Researcher: The target is a GCN5-related N-acetyltransferase from Bacteroidota: MIRIQTYRPEYCQGIIDLILPIQQIEFQVPITLEDQPDLLQIPAVYQHGNGNFWVATNAENRVVGTIAFIGFGGNRVALRKMFVAADYRGKTYGLAQKLMDLSLDWCHEKQIESIWLGTIPRLEAAVRFYQKNGFDEVAAENLPLEFPRMPVDTLFFCKTV

The starting nanobody, numbered sequentially along its chain, is: QVQLQESGGGLVQAGGSLRLSCAASGYTSSIRTTGWYRQAPGKEREFVAAINSDGDLYYADSVKGRFTISRDNAKNTVYLQMNSLKPEDTAVYYCAALSFGGGYMRFYWGQGTQVTVSS

The two are predicted to dock like this:
Amino acid sequence: MIRIQTYRPEYCQGIIDLILPIQQIEFQVPITLEDQPDLLQIPAVYQHGNGNFWVATNAENRVVGTIAFIGFGGNRVALRKMFVAADYRGKTYGLAQKLMDLSLDWCHEKQIESIWLGTIPRLEAAVRFYQKNGFDEVAAENLPLEFPRMPVDTLFFCKTV
Amino acid sequence: QVQLQESGGGLVQAGGSLRLSCAASGYTSSIRTTGWYRQAPGKEREFVAAINSDGDLYYADSVKGRFTISRDNAKNTVYLQMNSLKPEDTAVYYCAALSFGGGYMRFYWGQGTQVTVSS
């Protein structure tokens, strides 16, 4: 059974154990924990205002999925840190969709009007997933000025909620 | 670009106090969160405390009630008041800032300041 709940500090190490191998081994991005200190201060970065951070755990209490929002003004959020463990991907679990649906429930609760994200084109499964969920491509020059863009991202999406 | 300079570290006896300072310069208006981290020899860097642009305060459980983070906006400086220090607080303390400057989300680190608590 997979449980999804808001982040609590006891999940910090499990989140690191999920995300870093996906970034470093699967995506071959040479990013370290010191490059993303937000993972060590999730309440301060994510869990205030319109933002939040959600964690999916299996029956053994292993972290198998994450999704997060950072608010950046104007009832808008940036979608961040969406990761699913390789052995929990696909339609058997529907975990990516459950995480997205829960985050959309949050949008309704907080009266968030739009979700923005950046990604890279070679992450084809992620791109298809966002398109399936009603995200439309946005040109970089049309991004809100306040959007917290990651330097590596070259493809951007927006969903009106 | 943001630059961070820590100061205030040193040697103190257990039960004593220190106040660390993190002075920010450059594009400081874009800082969203400033935090303190620490790293003891042979250990991973761990979160200590943070203050966000709304003034909300966050603390690791291990320091709650002993450490206080605060900010002086006129000086662009964040402070960590460390009271009731224990030998296990011995570490290099780093300041880090999350900035949304220039349309990008970036993290900046200071150089670190050593805190040593003797028994």
């Amino acid at each position: 059974m997979i449980r999804i709940q808001t982040y609590r500090p006891e999940y910090c190490q499990g989140i690191i154990d999920l995300i870093l191998p996906i970034q470093q081994i699967e995506f071959q991005v040479p990013i370290t924990l010191e490059d993303q200190p937000d993972l060590l201060q999730i309440p301060a970065v994510y869990q205030h205002g319109n933002g939040n951070f959600w964690v999916a755990t299996n029956a053994e209490n292993r972290v198998v999925g994450t999704i997060a929002f950072i608010g950046f003004g104007g009832n808008r959020v940036a979608l961040r840190k969406m990761f699913v463990a390789a052995d929990y991907r696909g339609k058997t679990y529907g975990l990516a969709q459950k995480l997205m649906d829960l985050s959309l429930d949050w949008c309704h609760e907080k009266q968030i009007e739009s979700i923005w994200l950046g990604t890279i084109p070679r992450l084809e499964a992620a791109v298809r997933f966002y398109q399936k969920n009603g995200f439309d491509e946005v040109a970089a020059e049309n991004l809100p000025l306040e959007f917290p863009r990651m330097p590596v991202d070259t493809l951007f999406f927006c969903k009106t909620v | 670009q943001v630059q961070l300079q820590e100061s205030g570290g040193g040697l103190v006896q257990a039960g004593g106090s220190l106040r660390l300072s993190c002075a920010a310069s450059g594009y400081t208006s874009s800082i969203r969160t400033t935090g303190w981290y620490r790293q003891a020899p042979g250990k991973e860097r761990e979160f200590v405390a943070a203050i966000n642009s709304d003034g909300d305060l966050y603390y690791a459980d291990s320091v709650k009630g002993r450490f206080t983070i605060s900010r002086d906006n006129a000086k662009n400086t964040v402070y960590l008041q460390m009271n009731s220090l224990k030998p296990e607080d011995t570490a290099v303390y780093y300041c880090a800032a999350l900035s949304f400057g220039g349309g990008y989300m970036r993290f900046y680190w200071g150089q670190g300041t050593q805190v040593t608590v003797s028994s």

Modeller: Every structure and binding effect here is computed, not measured.

Researcher: Does predicted binding rise with proline in place of Gly103 and glycine in place of Met105, in the nanobody's CDR3?

Modeller: No, it falls sharply, and no reliable pose emerges. Both original residues form backbone hydrogen bonds with target Arg149, and Met105 rests against target Ile70, Pro148 and Met150. Proline lacks a backbone NH and glycine a side chain, so either could undo this grip.

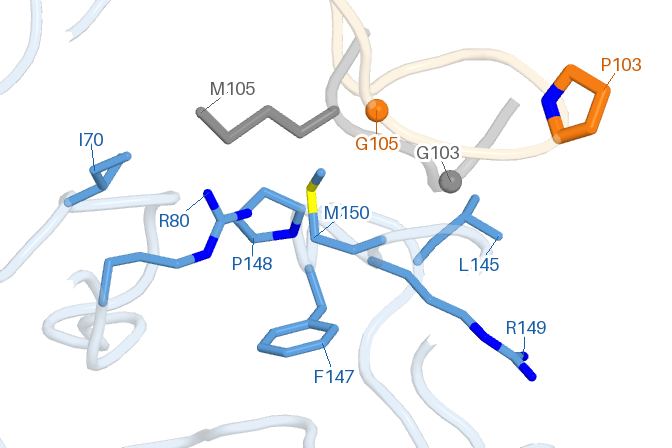
Proline in place of Gly103 and glycine in place of Met105 near target Arg149 and Met150, with old side chains gray, new ones orange and target residues blue. These views use one predicted model apiece and draw its polar contacts as dashes; a bond that most other predictions lack is treated as absent in the text.

Researcher: With methionine in place of Tyr58 and aspartate in place of Leu98, is the nanobody predicted to out-bind the start?

Modeller: No, it falls far short, without a credible pose. Tyr58 in CDR2 covers target Pro43 and Ala44, while Leu98 in CDR3 meets target Val45. Losing the ring or putting charge on this nonpolar helix could be responsible.

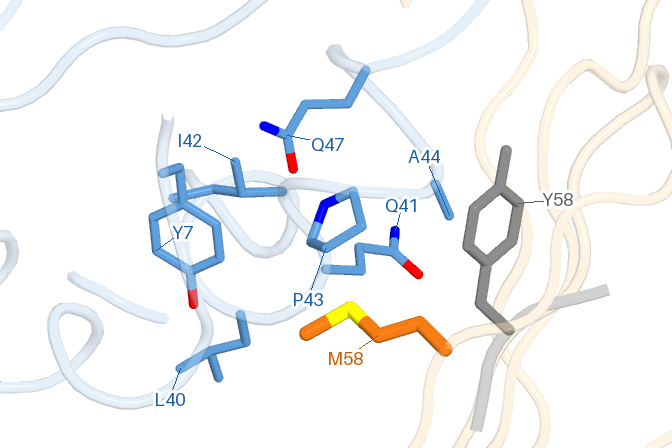
Methionine in place of Tyr58, near target Pro43 and Ala44.

Researcher: Do valine in place of Phe100 and arginine in place of Phe107 bring a predicted affinity gain?

Modeller: No, a large loss, with no dependable pose. These CDR3 rings lie against target Ile70 and Pro148, and target Gln36, Pro37 and Asp38, respectively. Smaller or charged replacements probably cover those surfaces poorly.

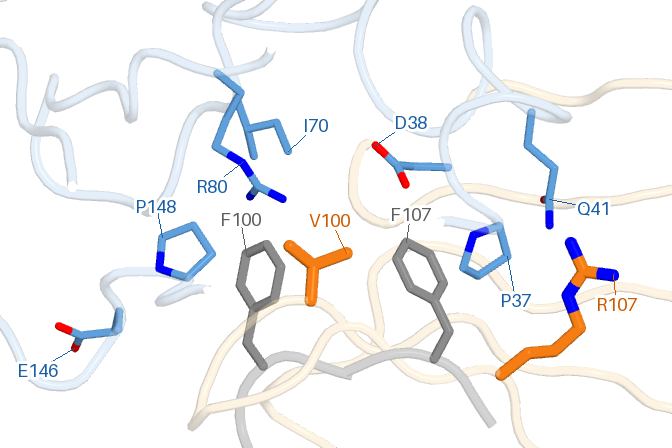
Valine in place of Phe100 and arginine in place of Phe107, near target Ile70 and Pro37.

Researcher: Should I expect arginine in place of Gly102 to leave binding intact, or change it?

Modeller: Expect it roughly intact. This CDR3 glycine has no steady contact, and arginine only grazes target Leu145. The start remains the best design so far.

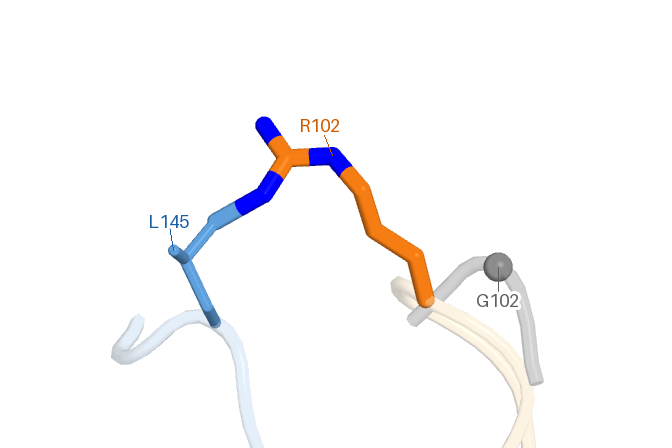
Arginine in place of Gly102, near target Leu145.

Researcher: Does modelled binding rise with glutamate in place of Arg32 and aspartate in place of Met105?

Modeller: No, it falls. In CDR1, position 32 trades a hydrogen bond to the target's Gly71 backbone for one to its His48. Asp105 forms a salt bridge with target Arg80 but leaves target Ile70 and Pro148, and both backbone bonds to target Arg149 disappear. The new polar contacts apparently cannot compensate.

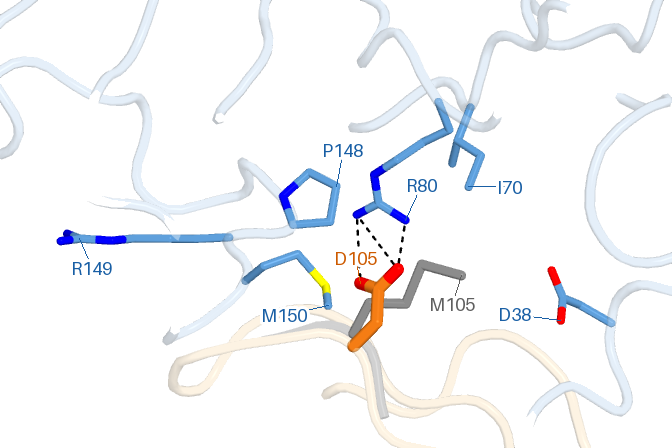
Aspartate in place of Met105, near target Arg80 and Met150.

Researcher: Can histidine in place of Ala50, with methionine in place of Tyr58, beat the start's predicted binding?

Modeller: No, the pair falls far short, leaving the pose uncertain. Ala50 in CDR2 brushes target Gln41 and Ala44, so histidine may crowd them, though the missing Tyr58 ring is also suspect.

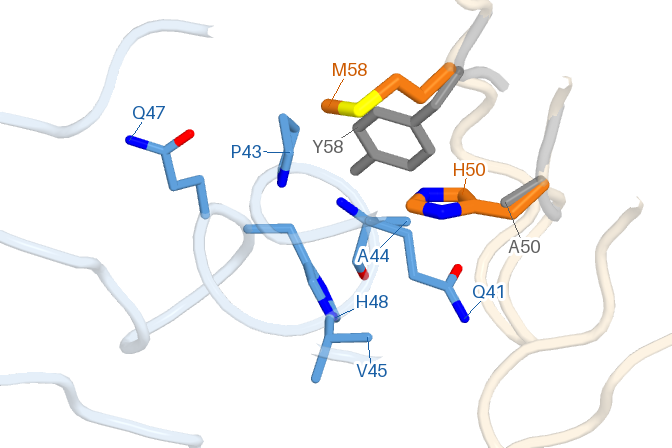
Histidine in place of Ala50 and methionine in place of Tyr58, overlaid on the earlier pose near target Gln41 and Ala44.

Researcher: Is leucine in place of Thr33 a predicted gain-of-affinity mutation?

Modeller: Yes, computed affinity improves. In CDR1, threonine only skims target Gln41 and Ala44, whereas leucine settles against that alanine, probably helped by its longer nonpolar reach. Leu33 carries forward.

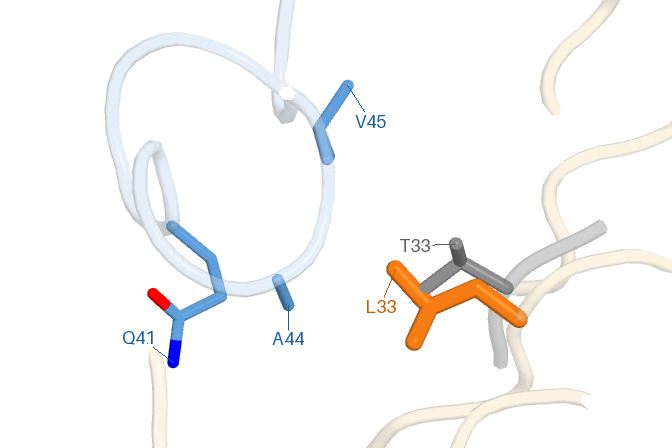
Leucine in place of Thr33, near target Ala44.

Researcher: Should I expect arginine in place of Gly102 and tryptophan in place of Phe107 to change binding?

Modeller: Expect a change for the better, and both stay. Tryptophan keeps the contacts with target Pro37 and Asp38 and adds target Val45, although nanobody Tyr104 loses target Met150. Arg102 has no steady contact and is neutral alone in the earlier round, so the larger ring is the likelier cause.

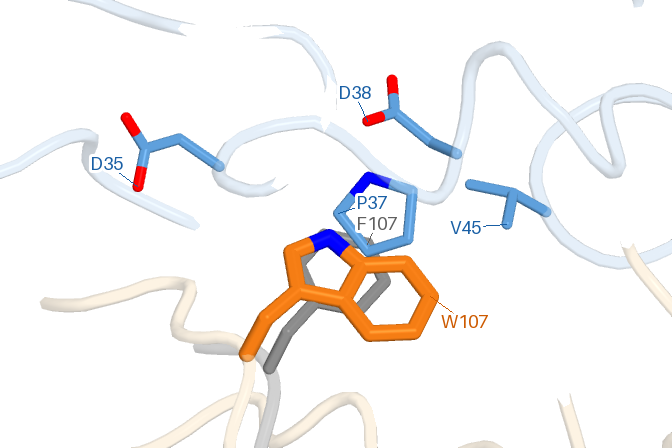
Tryptophan in place of Phe107, near target Pro37, Asp38 and Val45.

Researcher: Does predicted binding rise with leucine in place of Tyr58?

Modeller: No, it falls steeply. Leucine still meets target Pro43 and Ala44 and adds target Gln41, while nanobody Trp109 loses its hydrogen bond to target Glu34. The contacts don't explain so large a drop, but the flat ring may fit this helix better.

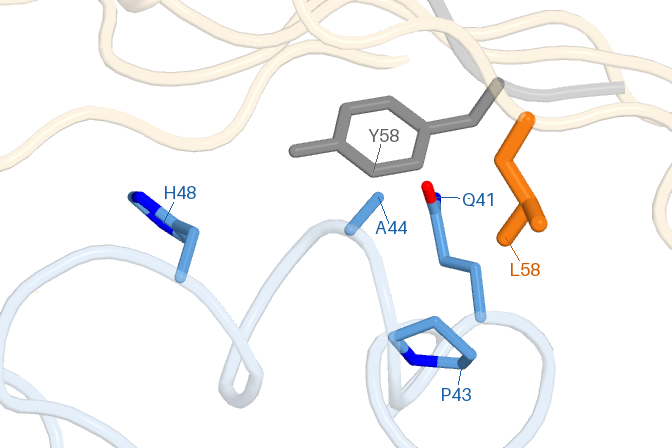
Leucine in place of Tyr58, near target Gln41, Pro43 and Ala44.

Researcher: Can a variant with alanine in place of Ser53 and phenylalanine in place of Gly103 out-bind the best design so far?

Modeller: Yes, it is predicted to, and both are kept. Position 53 in CDR2 has no steady contact either way, and Phe103 gives up glycine's faint ones. Nanobody Tyr104 regains target Met150, while nanobody Met105 loses target Ile70. These contacts leave the gain unexplained.

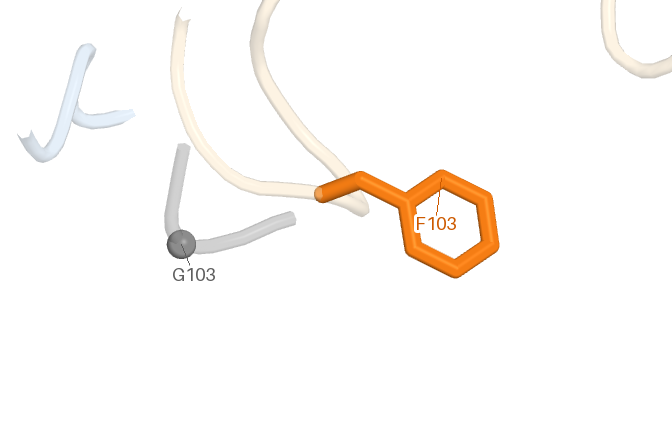
Phenylalanine in place of Gly103, with the old binder overlaid on the new pose.

Researcher: Do arginine in place of Gly101 and isoleucine in place of Tyr104 improve computed affinity?

Modeller: No, they greatly reduce it. In CDR3, Gly101 skims target Leu145 through Phe147, whereas arginine finds no steady partner. Tyr104 spans target Arg149, Met150 and Pro151, but isoleucine reaches only the proline. Lost ring coverage or lost glycine flexibility could matter.

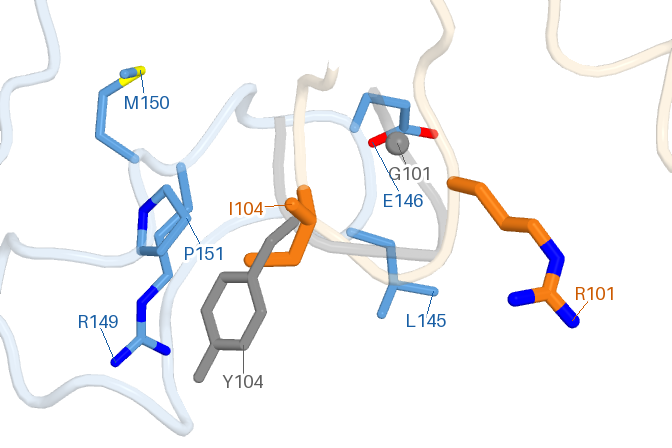
Arginine in place of Gly101 and isoleucine in place of Tyr104, near target Leu145 and Pro151.

Researcher: Should I expect asparagine in place of Ala50 and valine in place of Leu98 to alter binding?

Modeller: Expect it to be much worse. Asn50 merely brushes target Gln41, and position 98 moves from grazing target Val45 to pressing on target Pro37. The pose shifts, and framework Tyr37 loses target Pro37 and Leu40, which plausibly explains the drop.

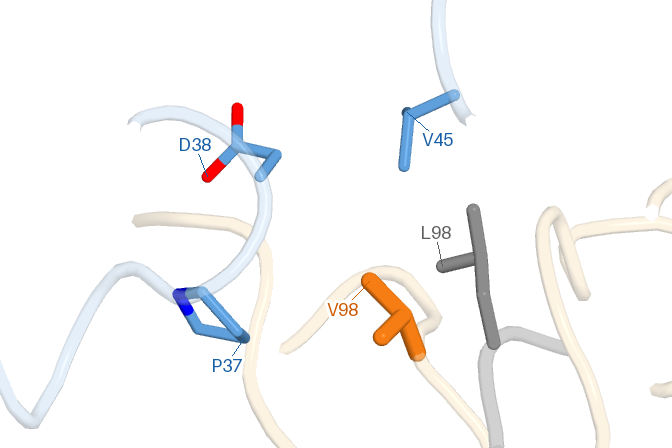
Valine in place of Leu98, near target Pro37 and Val45.

Researcher: Does modelled binding rise with aspartate in place of Asn52 and phenylalanine in place of Trp107?

Modeller: No, it drops heavily, and the nanobody sits differently. Asn52 in CDR2 lightly touches target His48, whereas aspartate meets target Tyr93 and forms a salt bridge with target Lys132. Position 107 loses all steady contact. A new salt bridge seems a poor substitute for the earlier fit.

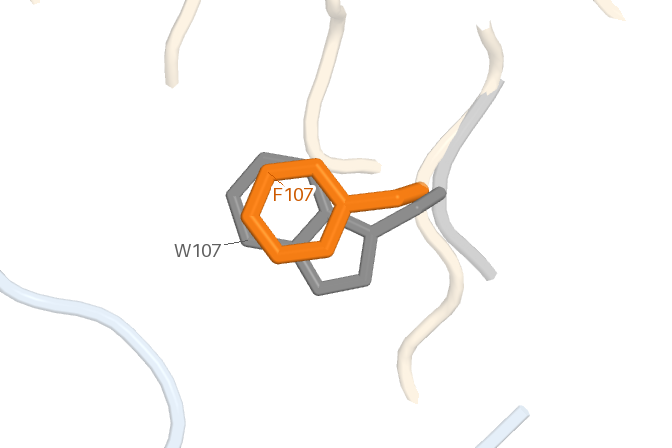
Phenylalanine in place of Trp107, with the old binder overlaid on the new pose.

Researcher: Can valine in place of Leu33, with threonine in place of Leu57, beat the best design so far?

Modeller: No, predicted binding about ties, so neither is kept. Valine holds target Ala44 and adds target Val45, suggesting either nonpolar side chain serves. Position 57 in CDR2 has no steady contact before or after.

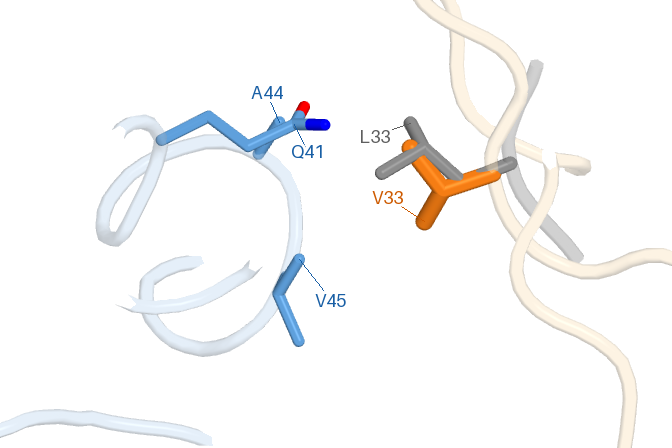
Valine in place of Leu33, near target Ala44 and Val45.

Researcher: Do aspartate in place of Asn52 and leucine in place of Met105 give a predicted affinity gain?

Modeller: No, a large loss. Leu105 preserves the contacts with target Pro148 through Met150 but loses target Arg80. Asp52 has no steady partner, and framework Tyr37 lets go of target Gln41. Either mutation could be responsible.

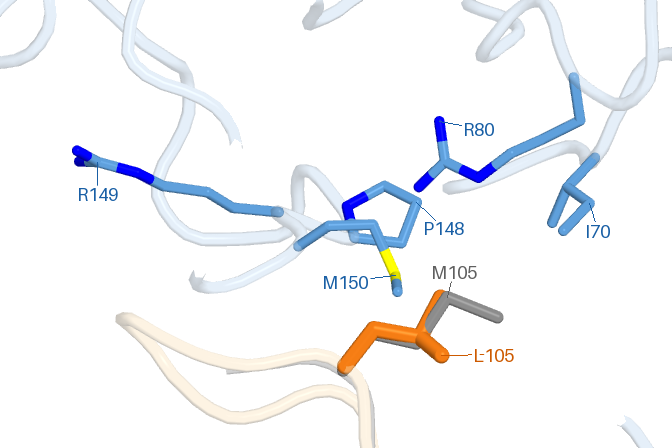
Leucine in place of Met105, near target Arg80, Pro148 and Met150.

Researcher: Which design is best overall?

Modeller: The one carrying Leu33, Ala53, Arg102, Phe103 and Trp107, predicted to bind far better than the start: QVQLQESGGGLVQAGGSLRLSCAASGYTSSIRLTGWYRQAPGKEREFVAAINADGDLYYADSVKGRFTISRDNAKNTVYLQMNSLKPEDTAVYYCAALSFGRFYMRWYWGQGTQVTVSS

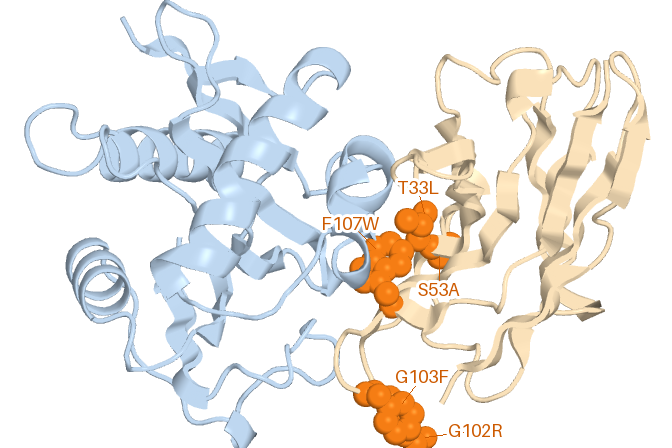
The final complex, with the target pale blue, the binder pale orange and side chains that differ from the start as orange spheres.

Researcher: What does this target want from a binder?

Modeller: The predictions favor aromatic and nonpolar coverage of two patches in a confidently modelled interface. On the target's helical stretch from Pro37 to Val45, they favor nanobody leucine or valine at 33, tyrosine at 58 and tryptophan at 107, alongside framework Tyr37, Phe47 and Trp109. Nanobody Arg45 adds a salt bridge to target Glu34.

On the target's loop from Pro148 to Pro151, they favor the nanobody's Phe100 and Tyr104 rings and flexible Met105, with its backbone bond to target Arg149.

They disfavor leucine at 58 and, on evidence from paired mutations only, enlarging Ala50, shrinking the contacting CDR3 side chains, or putting charge at 52, 98, 105 or 107.